A cysteine, set in a helix beside a methionine, marked the site on a lasso peptide biosynthesis B2 protein from Streptomyces. The surface around it included strands bearing small and hydrophobic side chains, and a helical stretch carrying arginines. An 84-residue minibinder was varied against this site, with each trial compared with the incumbent, the best design up to that point. All structures and outcomes here were computed, and no affinity was measured.

Target sequence: MAERDTTDPAPPLLVRALAAAALAVAVPAHRLPLRRLVRTIQTLEGLPEANADFARQVHRAVLAVRPAWWGGRLACMEVSLATVIALGLCGRRAHWVLGARALPNEAHAWVQGQGYVLGLEENDPVRPWTAVLITPHHPHE

Starting binder: RKFQVFILEAGPDVFKLPKALNPQNDDLMDAVLNDFYDKHKDYISKDELQEMFDKVAALKIGKGVHFLRDEGDTTYFLLVKRLQ

The predicted pose of the binder on its target:
């Protein structure tokens, strides 16, 4: 059986309510022109970065409130965006990343920060992901 | 010079990587830029194409440049990264 994380209890009701609200925003928001999404998320650059434990908790809450029929190639966009939105509502930032890898060609969206990558399987050293766009990015890097 | 090229397509109903290329010399990289221009010429001017060539010519090893173009509700990202 695949590992089940039994040390991470179900997210608190408040966090799940937050995640549901964020997902309700993210679903229509991901249909906006991507340039506007990127610019909007860039405005979060001034917030302190979410710590790994909280970011994981929020991400799990987004997955838990997501309707089971909600799948397909766009689900990663909506889940990752909802996670970033939920963290932003709590005054924290994380990086929203759009990336790619080849053989086979894949596009994917995820969340990353110090000590965490959410919504992406562990890196495969044979087929590493390449970030195509990261937001917020550091303006002086 | 050798490159990695990704063309990412993102919009309300699409999120995919239709093209991933590894041009092994400058002539092949130039062909990739010309092909991208040809496919998107209603949205890319000749001046913008020249800017793309100039930016790729200036790339240092390990660095990349991206170009994006909104075409209706779809955005195309061209990422060019120099490998060698």
């Amino acid at each position: 059986m695949a590992e089940r994380d039994t040390t991470d209890p179900a997210p608190p009701l408040l966090v799940r309510a937050l995640a549901a609200a964020a997902l309700a925003v993210a679903v229509p928001a991901h249909r906006l022109p991507l340039r506007r999404l990127v610019r909007t998320i860039q405005t979060l650059e001034g917030l302190p970065e979410a710590n790994a434990d909280f970011a994981r908790q929020v991400h799990r809450a987004v997955l838990a409130v997501r309707p089971a029929w909600w799948g397909g190639r766009l689900a990663c966009m909506e889940v990752s965006l909802a996670t970033v939105i939920a963290l932003g509502l709590c005054g924290r930032r994380a990086h929203w990343v759009l990336g790619a890898r080849a053989l086979p060609n894949e596009a994917h969206a995820w969340v990353q920060g110090q000590g965490y990558v959410l919504g992406l399987e562990e890196n495969d050293p044979v087929r590493p992901w390449t970030a195509v766009l990261i937001t917020p990015h550091h303006p002086h890097e | 010079r050798k490159f990695q090229v990704f063309i990412l397509e993102a919009g309300p109903d699409v999120f995919k990587l239709p093209k991933a290329l590894n041009p092994q010399n400058d002539d092949l990289m130039d062909a990739v830029l010309n092909d991208f221009y040809d496919k998107h010429k209603d949205y890319i001017s000749k001046d913008e194409l020249q800017e793309m060539f100039d930016k790729v010519a200036a790339l240092k090893i390990g660095k990349g440049v991206h170009f994006l173009r909104d075409e209706g509700d779809t955005t195309y990202f061209l990422l060019v990264k120099r490998l060698q």

In the starting model, the binder's Phe15 lay against that cysteine, Cys76, while its Phe6, Leu8, Leu17, Phe77 and Leu79 met the target's strands. Binder residues Asp13 and Asp70 paired with the target's Arg31 and Arg35, respectively. Every substitution below was made in the binder.

Edited by D13W in the first trial, the binder was predicted to hold the target about as strongly as before. Its loop residue Asp13 had formed a salt bridge with the target's Arg31 and a backbone hydrogen bond to Arg73, whereas tryptophan only grazed the target's Leu74. Those polar contacts apparently added little, perhaps because water competed for them. The aspartate stayed.

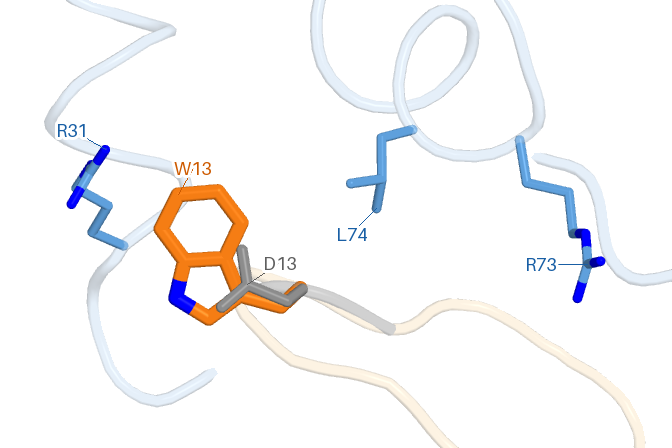
D13W, with the old side chain in gray, the new one in orange, and target residues Arg31, Arg73 and Leu74 in blue. Here and below, any dashes link polar atoms that lie close in one sampled model; the text counts only contacts that most of the models share.

The second trial set D70E plus L79Y against the incumbent, and the predicted advantage went to the incumbent. Asp70, on the binder's fourth strand, had paired with the target's Arg35, and Leu79, on its fifth, had rested against the target's Val132. The variant could not be placed reliably on the target. Both side chains grew, but this trial could not separate their effects.

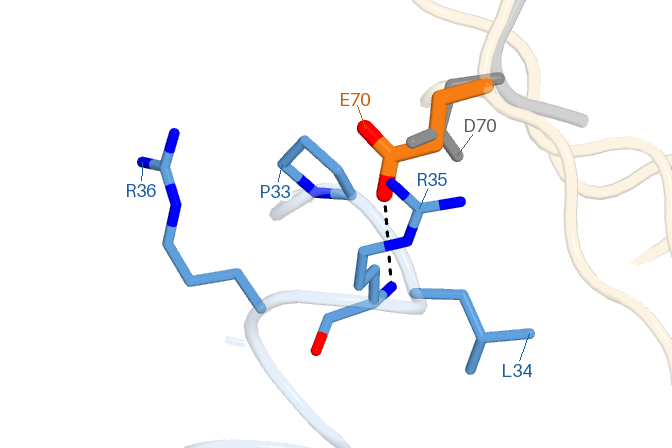
D70E beside target residues Pro33, Leu34, Arg35 and Arg36.

K63A, when placed in the incumbent, shifted predicted binding sharply for the worse. Lys63, on the binder's fourth strand, had no consistent contact with the target, and the alanine variant gave no dependable model of the complex. The contacts did not explain this loss.

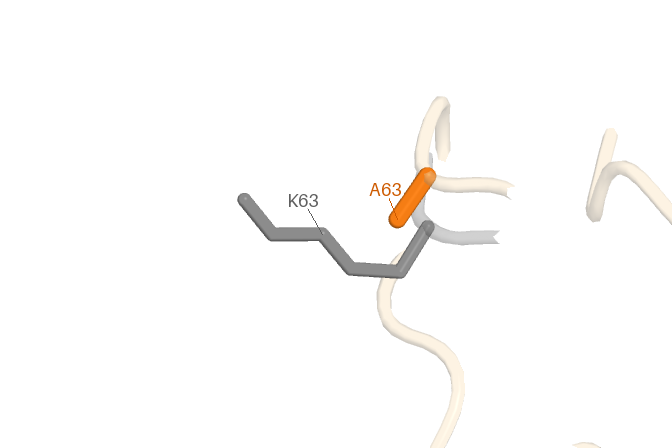
K63A, with no target residue near enough to be drawn.

The P12L variant was dropped, with far worse computed binding. The binder's Pro12 had sat in a loop, leaning on the target's Arg31 and making a backbone hydrogen bond to it. Proline restricts the backbone, so leucine may have loosened a useful loop shape, though the variant's placement was too uncertain to tell.

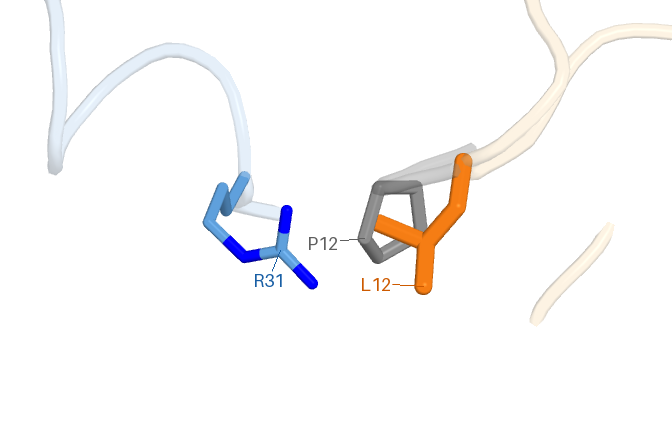
P12L next to the target's Arg31.

Predicted binding under F15W was severely impaired. From the binder's second strand, Phe15 had nestled among the target's Cys76, Met77, Leu98, Ala107, His108 and Ala109. No trustworthy arrangement emerged with tryptophan. A likely reading was that this largely hydrophobic pocket fitted a phenyl ring but had no room for the larger indole.

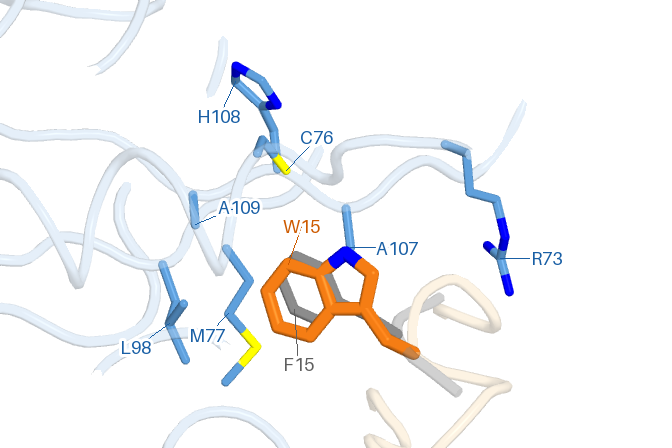
F15W among target residues Arg73, Cys76, Met77, Leu98, Ala107, His108 and Ala109.

With F6W, the binder was expected to bind far less strongly. Phe6, on its first strand, had lain across the target's Ala100, Arg101 and Thr130, and the tryptophan variant had no clear position on the target. The wider ring may have kept the two surfaces from closing together. The starting design remained the incumbent.

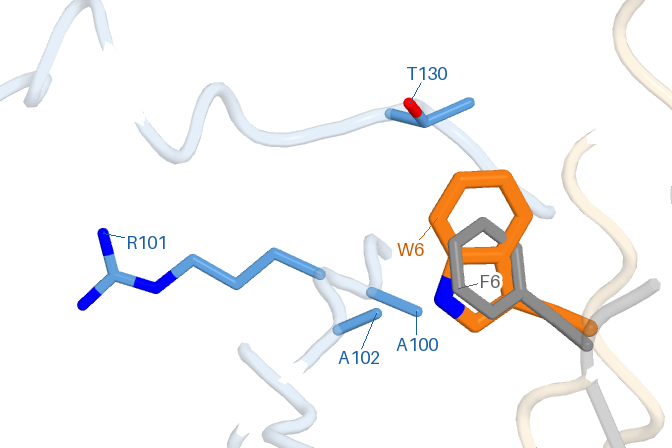
F6W with target residues Ala100, Arg101, Ala102 and Thr130.

In the trial of L17V against the incumbent, the modelled advantage went to the variant. Valine kept this binder loop's contacts with the target's Ala100, Asn105 and Glu106, including the backbone hydrogen bond to Asn105, and added Ala107. The binder's Phe6 also reached the target's Ala102. The shorter, branched side chain plausibly let the loop settle closer, and L17V was carried forward.

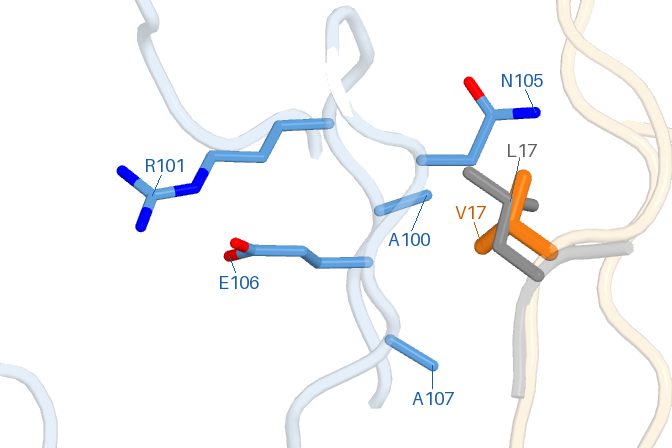
L17V with target residues Ala100, Arg101, Asn105, Glu106 and Ala107.

L79Y, introduced alone into this new incumbent, shifted predicted binding favorably and was kept. Tyrosine touched the target's Thr130 and Val132, as leucine had in the incumbent, and its ring may have covered them more fully. Elsewhere, the binder's Leu8 traded the target's Ala107 for Ala100, and its Leu68 gained the target's Leu133. Binder Phe6 left target Ala102, and binder Asp13 lost its salt bridge to target Arg31. The result cast suspicion on D70E in the second trial, although that trial had lacked L17V.

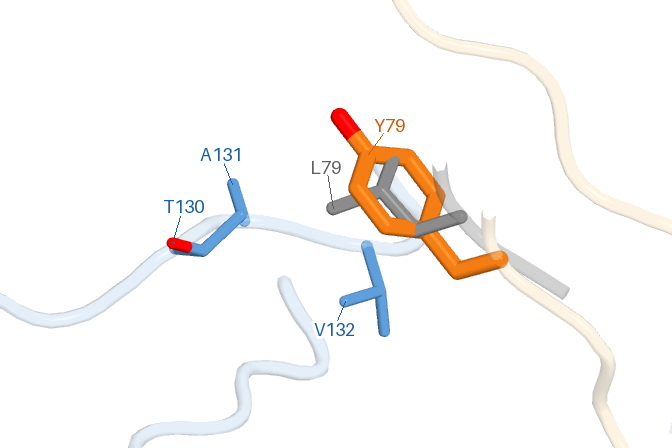
L79Y beside target residues Thr130, Ala131 and Val132.

The K63S variant brought no real gain or loss in computed binding. Neither lysine nor serine held a lasting contact with the target from this spot on the fourth strand, which fitted the tie. The binder kept Lys63.

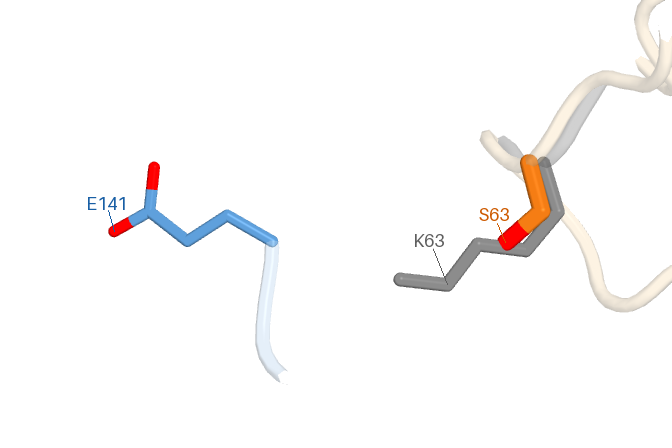
K63S with the target's Glu141.

Under F6D, modelled binding was badly impaired. The binder gave up the ring that had covered the target's Ala100, Arg101 and Thr130, and no reliable complex was predicted. Aspartate might seem a natural partner for that arginine, but the loss suggested that the fit of a nonpolar ring mattered more here than an opposite charge.

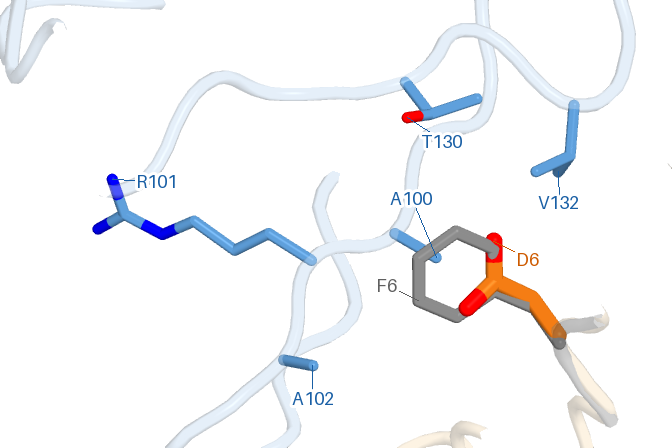
F6D, laid onto the earlier design's pose, with target residues Ala100, Arg101, Ala102, Thr130 and Val132.

Given K63G, the binder was predicted to bind about as strongly as the incumbent. Glycine, like lysine, made no persistent target contact. The binder's His66 gained a hydrogen bond to the backbone of the target's Val132, with no evident benefit, and the substitution was set aside. Since serine and glycine were both tolerated, losing lysine's charge or length could not alone explain K63A, which had been tried in an earlier incumbent.

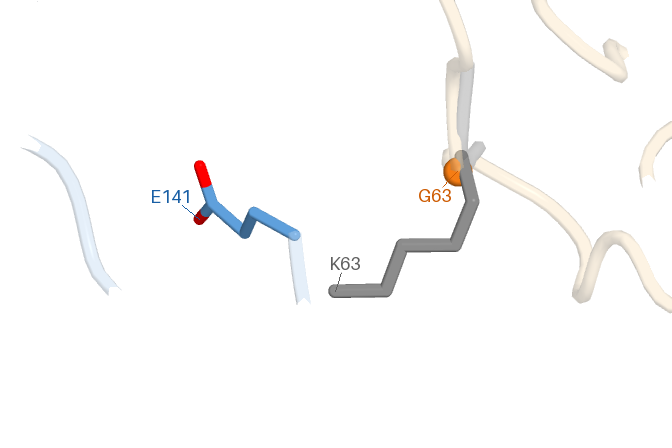
K63G with the target's Glu141.

F6Y plus V17W against the incumbent ended in a large predicted advantage for the incumbent. The binder's Phe6 had covered the target's Ala100, Arg101 and Thr130, while its Val17 had fitted against the target's Ala100 and Asn105 through Ala107. The variant's placement was unresolved. Extra bulk around the target's Ala100 was a plausible cause, but neither substitution could be blamed individually.

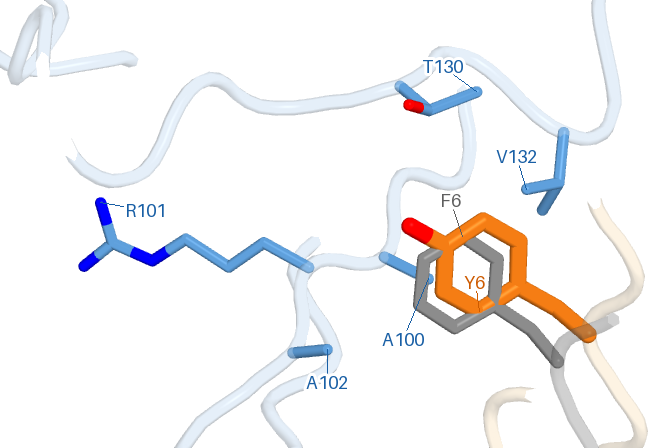
F6Y with target residues Ala100, Arg101, Ala102, Thr130 and Val132.

F77L, when placed in the incumbent, moved computed binding in a favorable direction. On the binder's fifth strand, Phe77 had touched the target's Leu34, Leu98, Val132 and Leu133, and leucine retained only Val132 and Leu133. Meanwhile, binder Phe6 gained target Val132 and binder Leu8 lost target Ala100. A smaller hydrophobic side chain may have let its neighbors seat better, though the contacts alone did not account for the gain. F77L joined the incumbent.

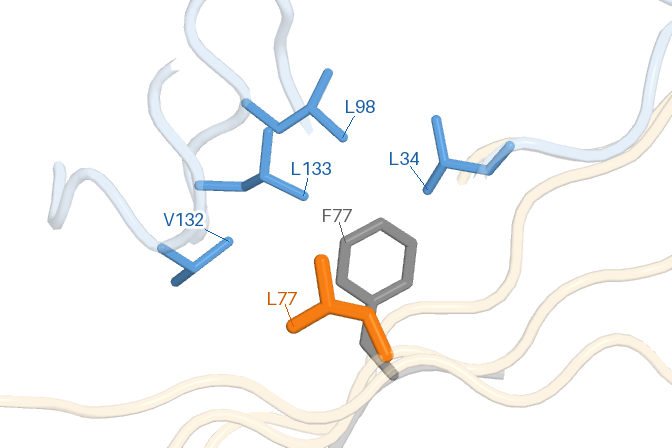
F77L among target residues Leu34, Leu98, Val132 and Leu133.

The variant with A10K and R69V was a keeper, predicted to bind the target better. Ala10, on the binder's first strand, had only brushed the target's Leu34. Lysine reached farther, hydrogen bonding to the backbone of the target's His30 and Leu32 and lying against Met77, a good match for a long hydrocarbon chain ending in an amine. On the binder's fourth strand, Arg69 had held a positive charge near the target's Arg35, whereas neutral valine just skimmed it.

Binder Pro12 lost a backbone hydrogen bond to target His30, and binder Leu68 lost contact with target Leu133. The gain could have come from lysine's new contacts, from reduced repulsion or from both, since neither substitution was tried alone.

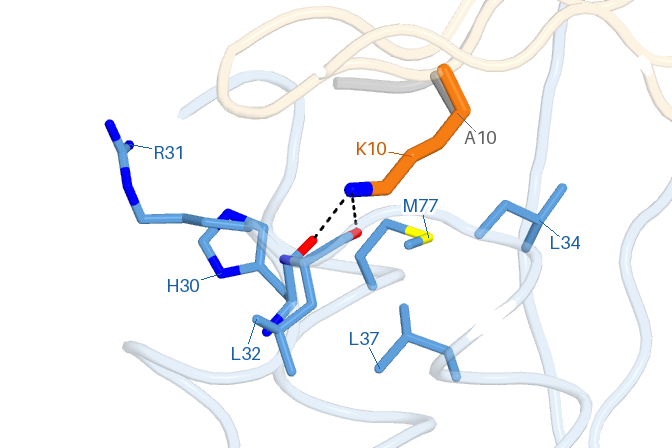
A10K with target residues His30, Arg31, Leu32, Leu34, Leu37 and Met77.

Predicted binding under V14T was essentially preserved. Valine and threonine are similar in shape, and from the binder's second strand each made only glancing contact with the target's Leu74. The added hydroxyl seemed to offer nothing, and valine stayed.

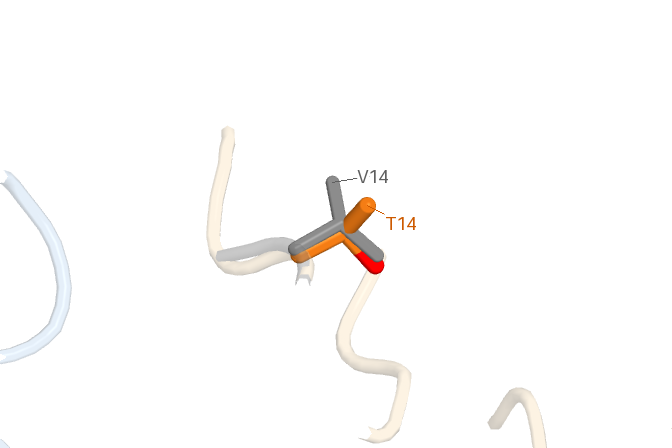
V14T, with no target residue near enough to be drawn.

Edited by P18H, the binder was expected to bind roughly as strongly as before. Proline and histidine both lightly touched the target's Asn105 from a binder loop. The neighboring binder residue Val17 lost its backbone hydrogen bond to that asparagine at no apparent cost, and the incumbent stood.

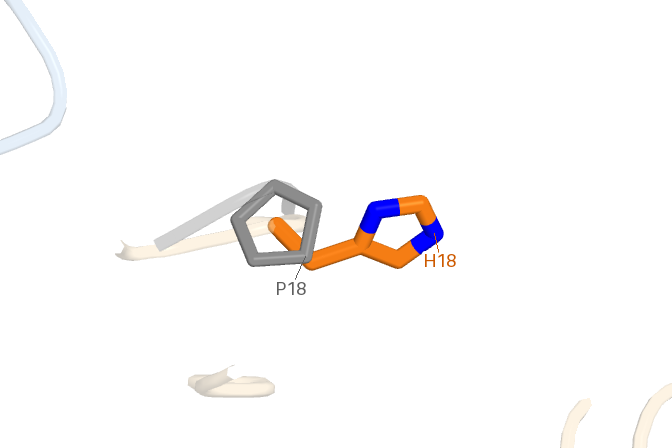
P18H, with no target residue close enough to be shown.

The best design overall carried A10K, L17V, R69V, F77L and L79Y. Its predicted binding ranked far above that of the start, and its interface was modelled with confidence.

Final binder: RKFQVFILEKGPDVFKVPKALNPQNDDLMDAVLNDFYDKHKDYISKDELQEMFDKVAALKIGKGVHFLVDEGDTTYLLYVKRLQ

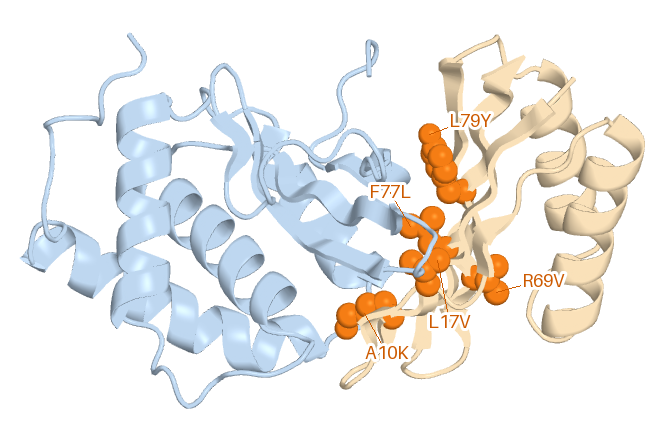
The whole final complex, with the target in pale blue, the binder in pale orange and the side chains that differ from the start as orange spheres.

Against this target, the predictions favored a hydrophobic face with carefully sized side chains. That meant phenylalanine at binder position 15, in the pocket around the target's Cys76 and Met77, and another at position 6, over the target's Ala100, Arg101 and Thr130. Compact valine was preferred at binder position 17. Around the target's Val132, the models favored leucine at binder position 77 and tyrosine at 79, alongside the binder's Leu8, which was never varied.

Along the target's helical stretch, the favored design kept proline at binder position 12 and aspartate at 70, the latter paired with the target's Arg35. It also combined a lysine at binder position 10, able to reach the target's backbone, with a neutral residue at 69. Binder positions 13, 14 and 18 tolerated the substitutions tried. The predictions argued against tryptophan at binder positions 6 or 15, aspartate at 6, leucine at 12, enlarging 6 and 17 together and, for reasons the contacts left unexplained, alanine at 63.